# A minibinder against an Acinetobacter glycosyltransferase

This site on a glycosyltransferase family 25 protein from Acinetobacter bereziniae posed two chemical tasks at once. A binder had to cover a helical face of aromatic and aliphatic side chains bordered by charges, and to supply hydrogen bonds to the backbone of a neighbouring strand.

Target sequence, possibly one domain of the protein: MNFVISLASAKERRLHIVNEFQAQNIEFIFFDAIQPEQISSMEEKYGISLINSGLTAGEKACFFSHVEIWNIAVSKEMKYIAIFEDDVFFS

Starting binder: ERIRLRFLRDDDEDEISVEEAAARLARGRSSVTFAEVDPERPNVVRVRFVSGDRVVELPVRLER

Modelled complex:
Amino acid sequence: MNFVISLASAKERRLHIVNEFQAQNIEFIFFDAIQPEQISSMEEKYGISLINSGLTAGEKACFFSHVEIWNIAVSKEMKYIAIFEDDVFFS
Amino acid sequence: ERIRLRFLRDDDEDEISVEEAAARLARGRSSVTFAEVDPERPNVVRVRFVSGDRVVELPVRLER
């Protein structure tokens, strides 16, 4: 299964992604990108802290987006997944 | 729901810190990351991404 990490509010970028994947005949699901205000709840969910990591809020949010998708893959027994960021292009 | 997250060093069950794992992902230069659920350990995901010209593998264990 293919996931594309994208902000739910990024309508034009999401439309571009839909057009790109449809042109390649690639099935995918959007994942609503974790936002900085969700970082604390993600840290609690996974029992970890990134406060001393030196990462930006955006980098922490992106990390948790990947972690959430890994949890989905395990929970739904998906054997293989690909995770794309919303700046992906197919030439 | 609380899920314990562990980042493994290769297959020898040693751990790396969450800070190091997050830093490795942030430094990855690929817009795509691959993940495969381990067929022998269904709570383990083998994450792969490109860093420079190399593929990096990061085993991740999720425990409920």

All structures here were computed, and every verdict on binding came from a prediction of the interface, not an experiment. A script chose the swaps, and each variant was compared with the parent sequence, meaning the best design up to that point.

## The aromatic face and its borders

E1→Q + F7→W came out behind in the prediction. On the binder's first strand, tryptophan lay against target F63 and W70 just as phenylalanine had, so the larger ring found no new partner. The glutamine lost a faint contact with target K45. Neither change clearly explained the decline.

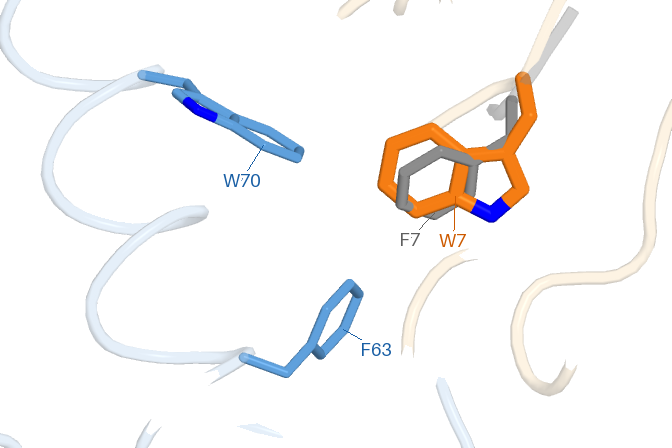
F7→W beside target F63 and W70, with the old side chain gray, the new one orange and target residues blue. Here and below, any dashes link polar atoms that lie close in one sampled model; only those that persist from model to model count as bonds in the text.

A23→M + E36→D + R48→L also ranked lower. Binder E36 had rested on target Y80, while R48 hydrogen-bonded to it from the next strand. The shorter aspartate only grazed that tyrosine, and leucine could not replace the bond, suggesting a looser hold there. Binder position 23 still just brushed target L55.

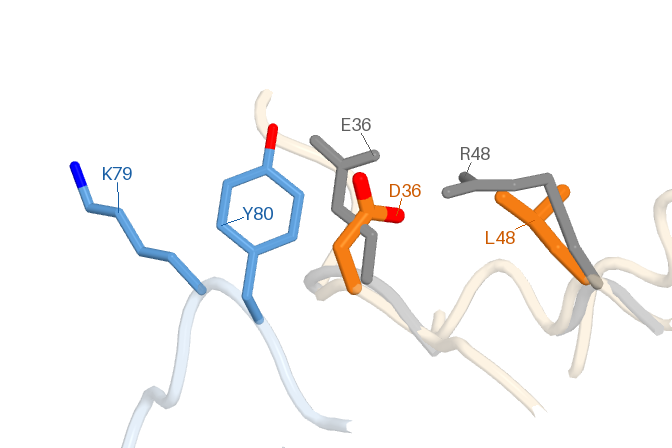
E36→D and R48→L near target K79 and Y80.

E1→Q + L25→K + V60→E was predicted to impair binding severely. In the binder helix, L25 had covered target F63 and W70; lysine instead lay along target H66 and formed a salt bridge with E85. Binder position 60 lost target W70 too. The new ion pair probably could not repay the loss of nonpolar cover.

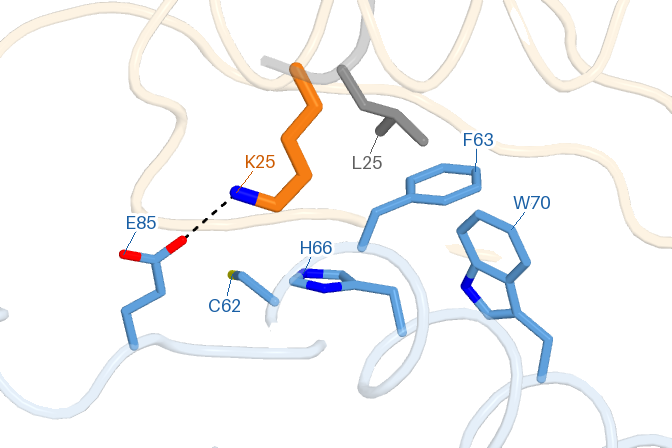
L25→K among target F63, H66, W70 and E85.

F7→V + S31→K ranked level with the parent sequence and was not kept. Valine no longer reached target F63 or W70. The loop lysine preserved a backbone hydrogen bond to target E85 and added a salt bridge to D87. A gain may have offset a loss, or both swaps may have mattered little.

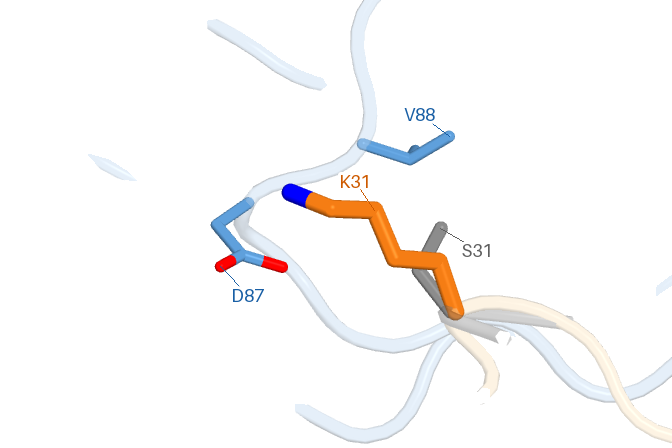
S31→K beside target D87 and V88.

E36→W + L62→W was a much poorer predicted binder. Binder W36 stayed on target Y80, and W62 added contact with target W70 and a hydrogen bond to N71. However, binder I3 lost its backbone bond to target K45, and binder V37 left target A73 and M78. Accommodating the bulky rings may have disturbed the fit elsewhere.

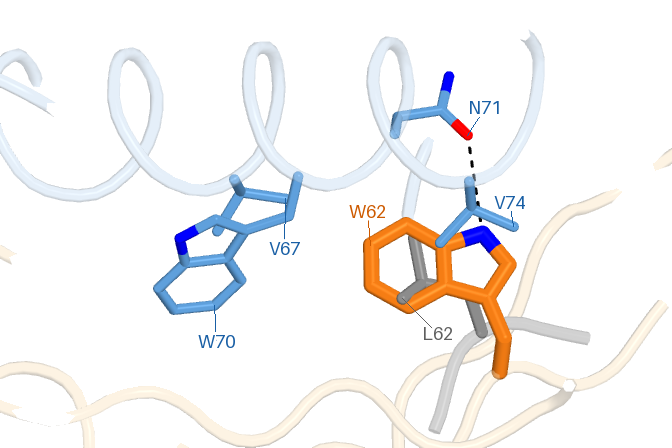
L62→W with target V67, W70, N71 and V74.

## The binder helix and adjoining strands

R2→I + V18→D + N43→D was far less likely to bind, by the model, which could not place it reliably. Binder R2 and N43 had been peripheral, but V18 had nestled among target I48, L50 and F63. Burying a carboxylate there would be costly, making that swap the likeliest cause, though it was not tested alone.

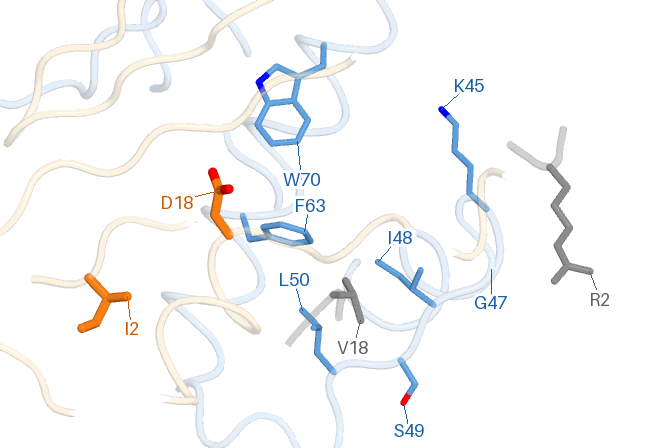
V18→D and R2→I laid onto the parent's pose, near target K45, I48, L50 and F63.

L5→E + E19→K + L25→F ranked below the parent sequence. Glutamate gave up the first strand's hydrophobic contacts at target Y46 and V67, and nearby binder I3 lost its hold as well. Lysine left target S53, while phenylalanine met target C62, F63 and H66 but not W70. Loosening of the first strand plausibly contributed.

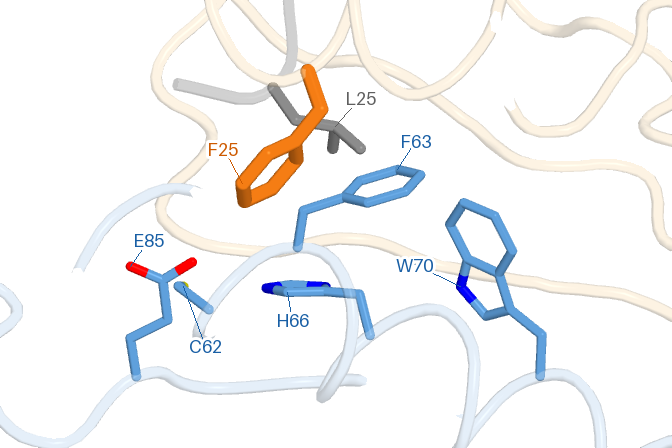
L25→F among target C62, F63, H66 and W70.

The prediction put R2→Q + V32→W + F34→Y behind as well. Glutamine gained a hydrogen bond to the backbone of target E44 and contact with G47. Tryptophan stayed on target F84, and tyrosine kept target Y80 but lost A82. These modest shifts offered no clear explanation.

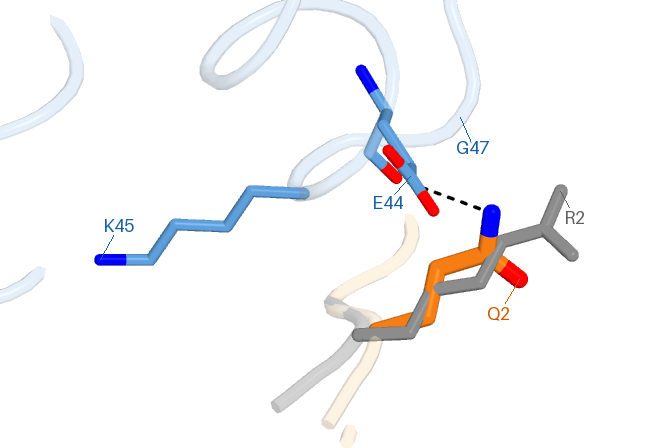
R2→Q beside target E44, K45 and G47.

A22→K + L25→G + V60→Y ranked far lower, and no dependable complex emerged. All three original side chains had lain against target F63 or W70. Added charge, a helix-weakening glycine and a bulky ring could each have spoiled that nonpolar fit.

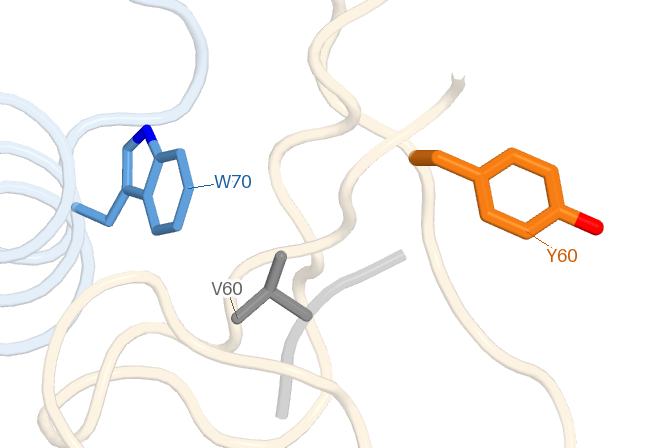
V60→Y laid onto the parent's pose, beside target W70.

F7→M + N43→I fell far behind in the prediction, leaving the binder's placement uncertain. Methionine replaced the ring facing target F63 and W70, and isoleucine replaced a loop asparagine near target V74. Since an earlier variant had held level without that ring, the loop swap may have mattered, but the cause remained unresolved.

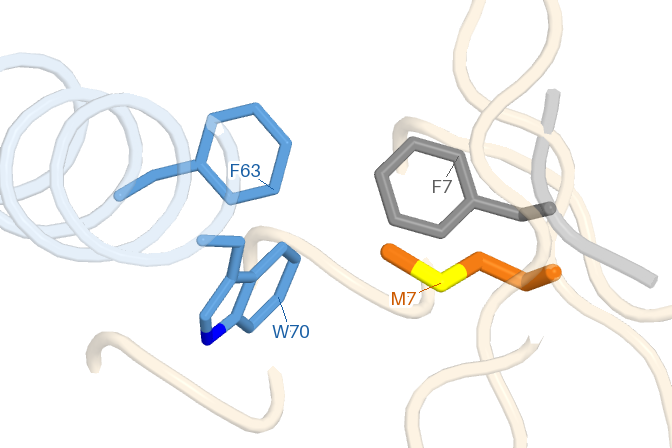
F7→M near target F63 and W70.

## The paired strands and nearby helix contacts

R2→K + A26→Y + A35→T left predicted binding about unchanged, and the parent sequence stayed. Lysine formed a salt bridge with target E44, while tyrosine traded target E59 for L55 and a hydrogen bond to the F63 backbone. Threonine paired with target I81 as alanine had. Losses at binder V18 and V37 may have cancelled any gains.

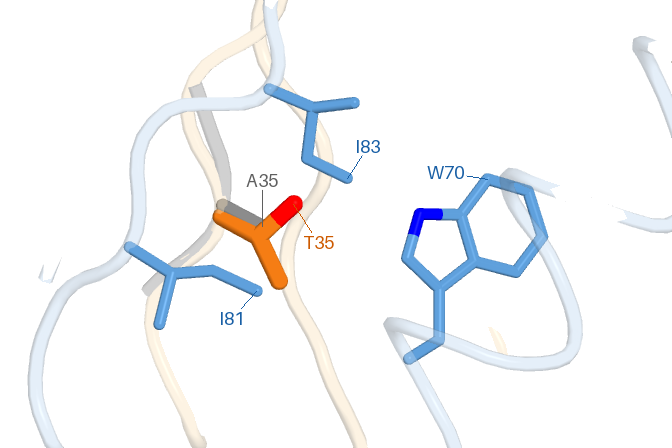
A35→T with target W70, I81 and I83.

F7→P + V37→L made a far poorer predicted binder, with no trustworthy bound arrangement. Binder V37 had fitted against target A73, V74 and M78 while bonding to the K79 backbone, and leucine may have suited that space poorly. Proline, lacking an amide hydrogen, could also have disrupted the binder's first strand.

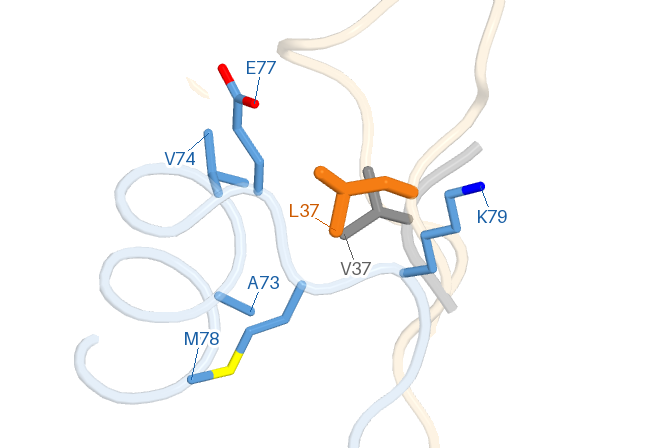
V37→L among target A73, V74, M78 and K79.

R2→T + V32→Y + A35→L ranked much lower. Threonine met target Y46, tyrosine remained on target F84, and leucine kept the pairing with target I81 while also reaching W70 and I83. The added contacts did not explain the drop, although crowding between the target's strand and helix was one possibility.

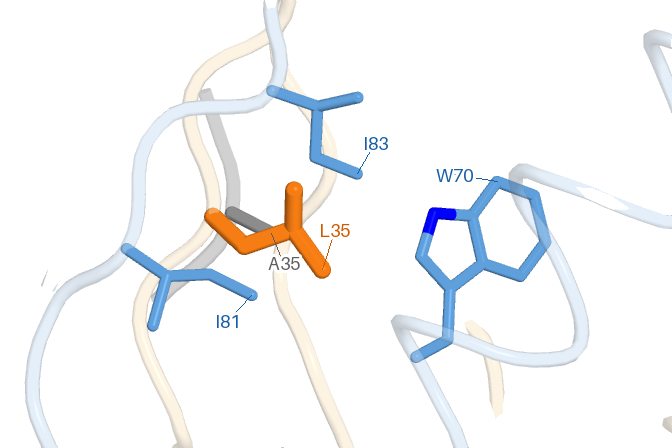
A35→L beside target W70, I81 and I83.

A26→V + F34→H + A35→G came out ahead in the prediction and became the parent sequence. Where alanine had touched only target E59, valine also reached C62 and F63, and neighbouring binder R27 engaged target G54 and L55. Histidine gave up phenylalanine's packing on target Y80 and only skimmed A82. Glycine kept the backbone bond to target I81 without a side chain. A slimmer strand and fuller helix surface may have seated the binder better, but no swap could be credited separately.

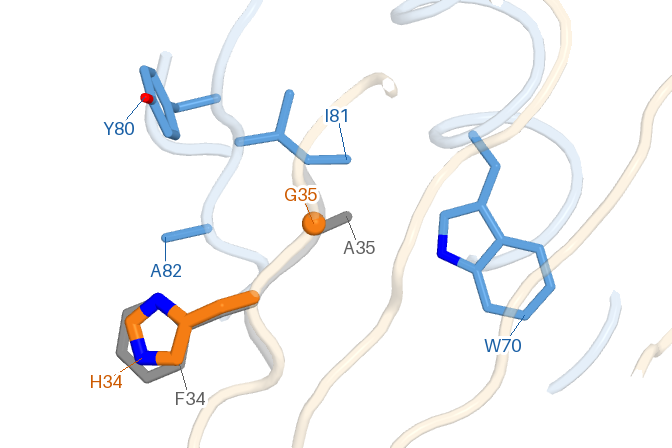
A35→G and F34→H near target W70, Y80, I81 and A82.

## Around target W70 and out to the rim

L25→K + R64→S ranked far below the new parent sequence, and the model found no convincing placement. Binder L25 had spanned target F63, H66 and W70, while the terminal arginine had hydrogen-bonded to target S75. As with the earlier lysine at position 25, lost hydrophobic packing was a reasonable suspect.

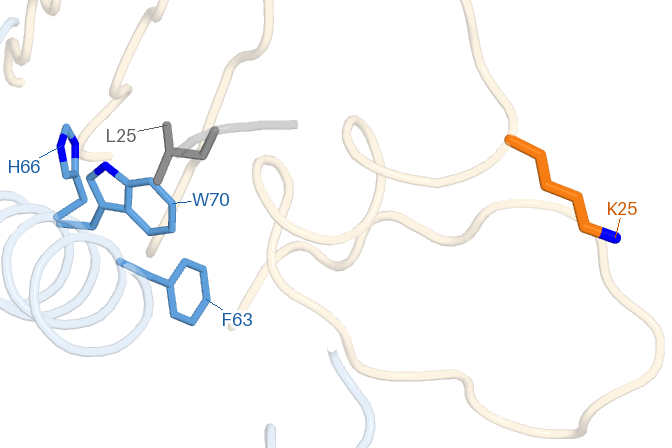
L25→K laid onto the parent's pose, among target F63, H66 and W70.

L25→S + T33→R + H34→W was predicted to impair binding greatly. Of leucine's partners, the small polar serine retained only target F63. Arginine kept the backbone bond to target I83 and added contact with H66, while tryptophan remained marginal. Binder L62 also lost target Y46, W70 and V74, so the aromatic face seemed less well covered overall.

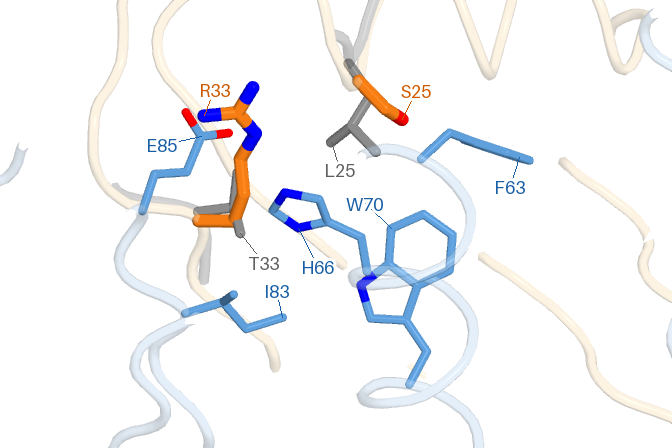
T33→R and L25→S with target F63, H66, W70 and I83.

L58→F + P59→L was predicted to improve binding, and both swaps were carried forward. Neither position on the binder's fourth strand had made lasting contact with the target. Phenylalanine now reached target W70, plausibly extending the cover over its indole ring. Leucine still had no steady partner, but replacing proline may have regularized the strand, so either swap could have helped.

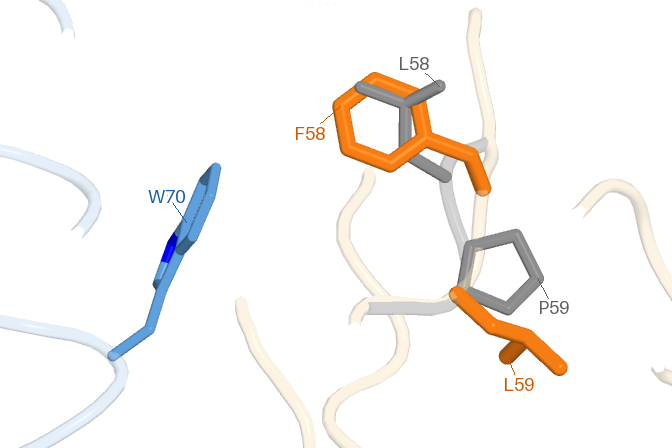
L58→F and P59→L near target W70.

R4→K + R27→Q + V47→I roughly tied with the parent sequence in the prediction and was not adopted. Glutamine stayed against target L55 and E59, exchanging the salt bridge to E59 for a hydrogen bond and losing the bond to G54. Lysine still skimmed target Y46, and isoleucine stayed on target W70. The charge at binder position 27 thus appeared dispensable in this combination.

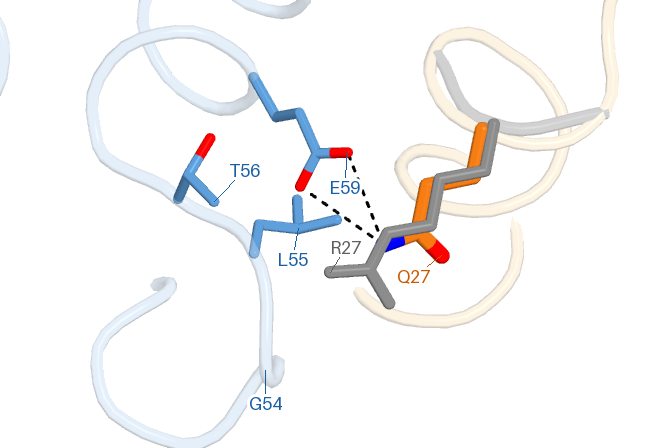
R27→Q beside target G54, L55, T56 and E59.

L5→N + E36→Y + V45→T was much less likely to bind, by the model. Asparagine touched target I48 in place of Y46 and V67. Tyrosine kept target Y80, and threonine had only a glancing contact with target V74. Together with the earlier glutamate variant, this suggested a preference for a nonpolar side chain at binder position 5.

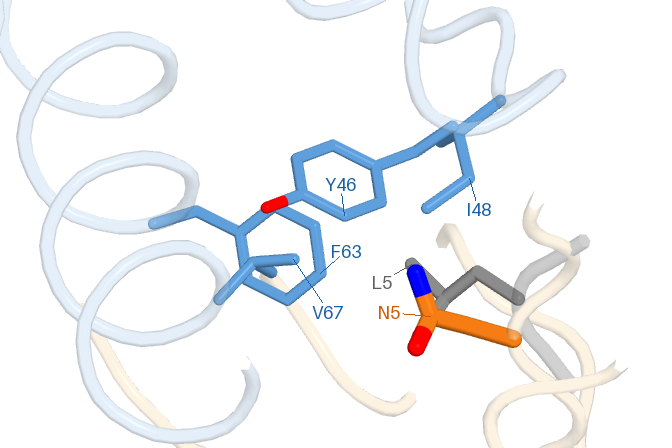
L5→N among target Y46, I48, F63 and V67.

## The whole interface

The best design carried A26→V + F34→H + A35→G + L58→F + P59→L. It ranked far higher than the start, with a confidently predicted interface.

Final binder: ERIRLRFLRDDDEDEISVEEAAARLVRGRSSVTHGEVDPERPNVVRVRFVSGDRVVEFLVRLER

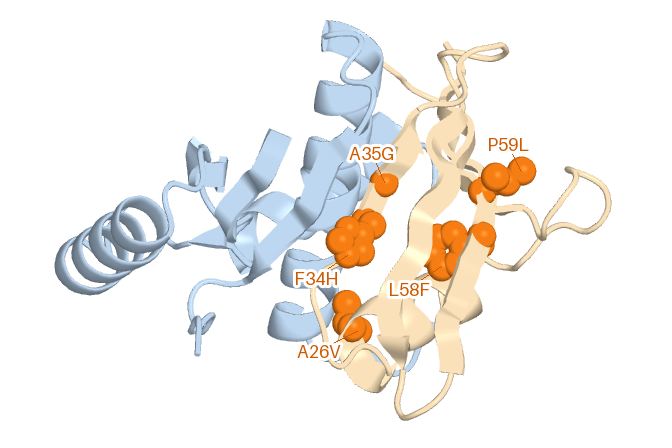
The final complex, with the target pale blue, the binder pale orange and side chains that differ from the start as orange spheres.

The predictions favored broad nonpolar cover over target F63 and W70. Binder V18, A22, L25 and V26 supplied it from the helix, and F7, V47, F58, V60 and L62 from the strands, while binder I3 and L5 extended it to target Y46. Alongside, binder T33, G35 and V37 made backbone hydrogen bonds to target I83, I81 and K79, with a small residue apparently preferred at position 35. Polar side chains suited the rim, where binder R2, R27 and R29 met target E44, E59 and E85.

Because swaps always came in groups, the lessons for single positions remained inferences. The predictions favored keeping leucine at binder position 25, and avoiding charged or polar replacements at 5 and 18, proline in the first strand, and extra bulk at 32, 35 or 62, even where it added contacts.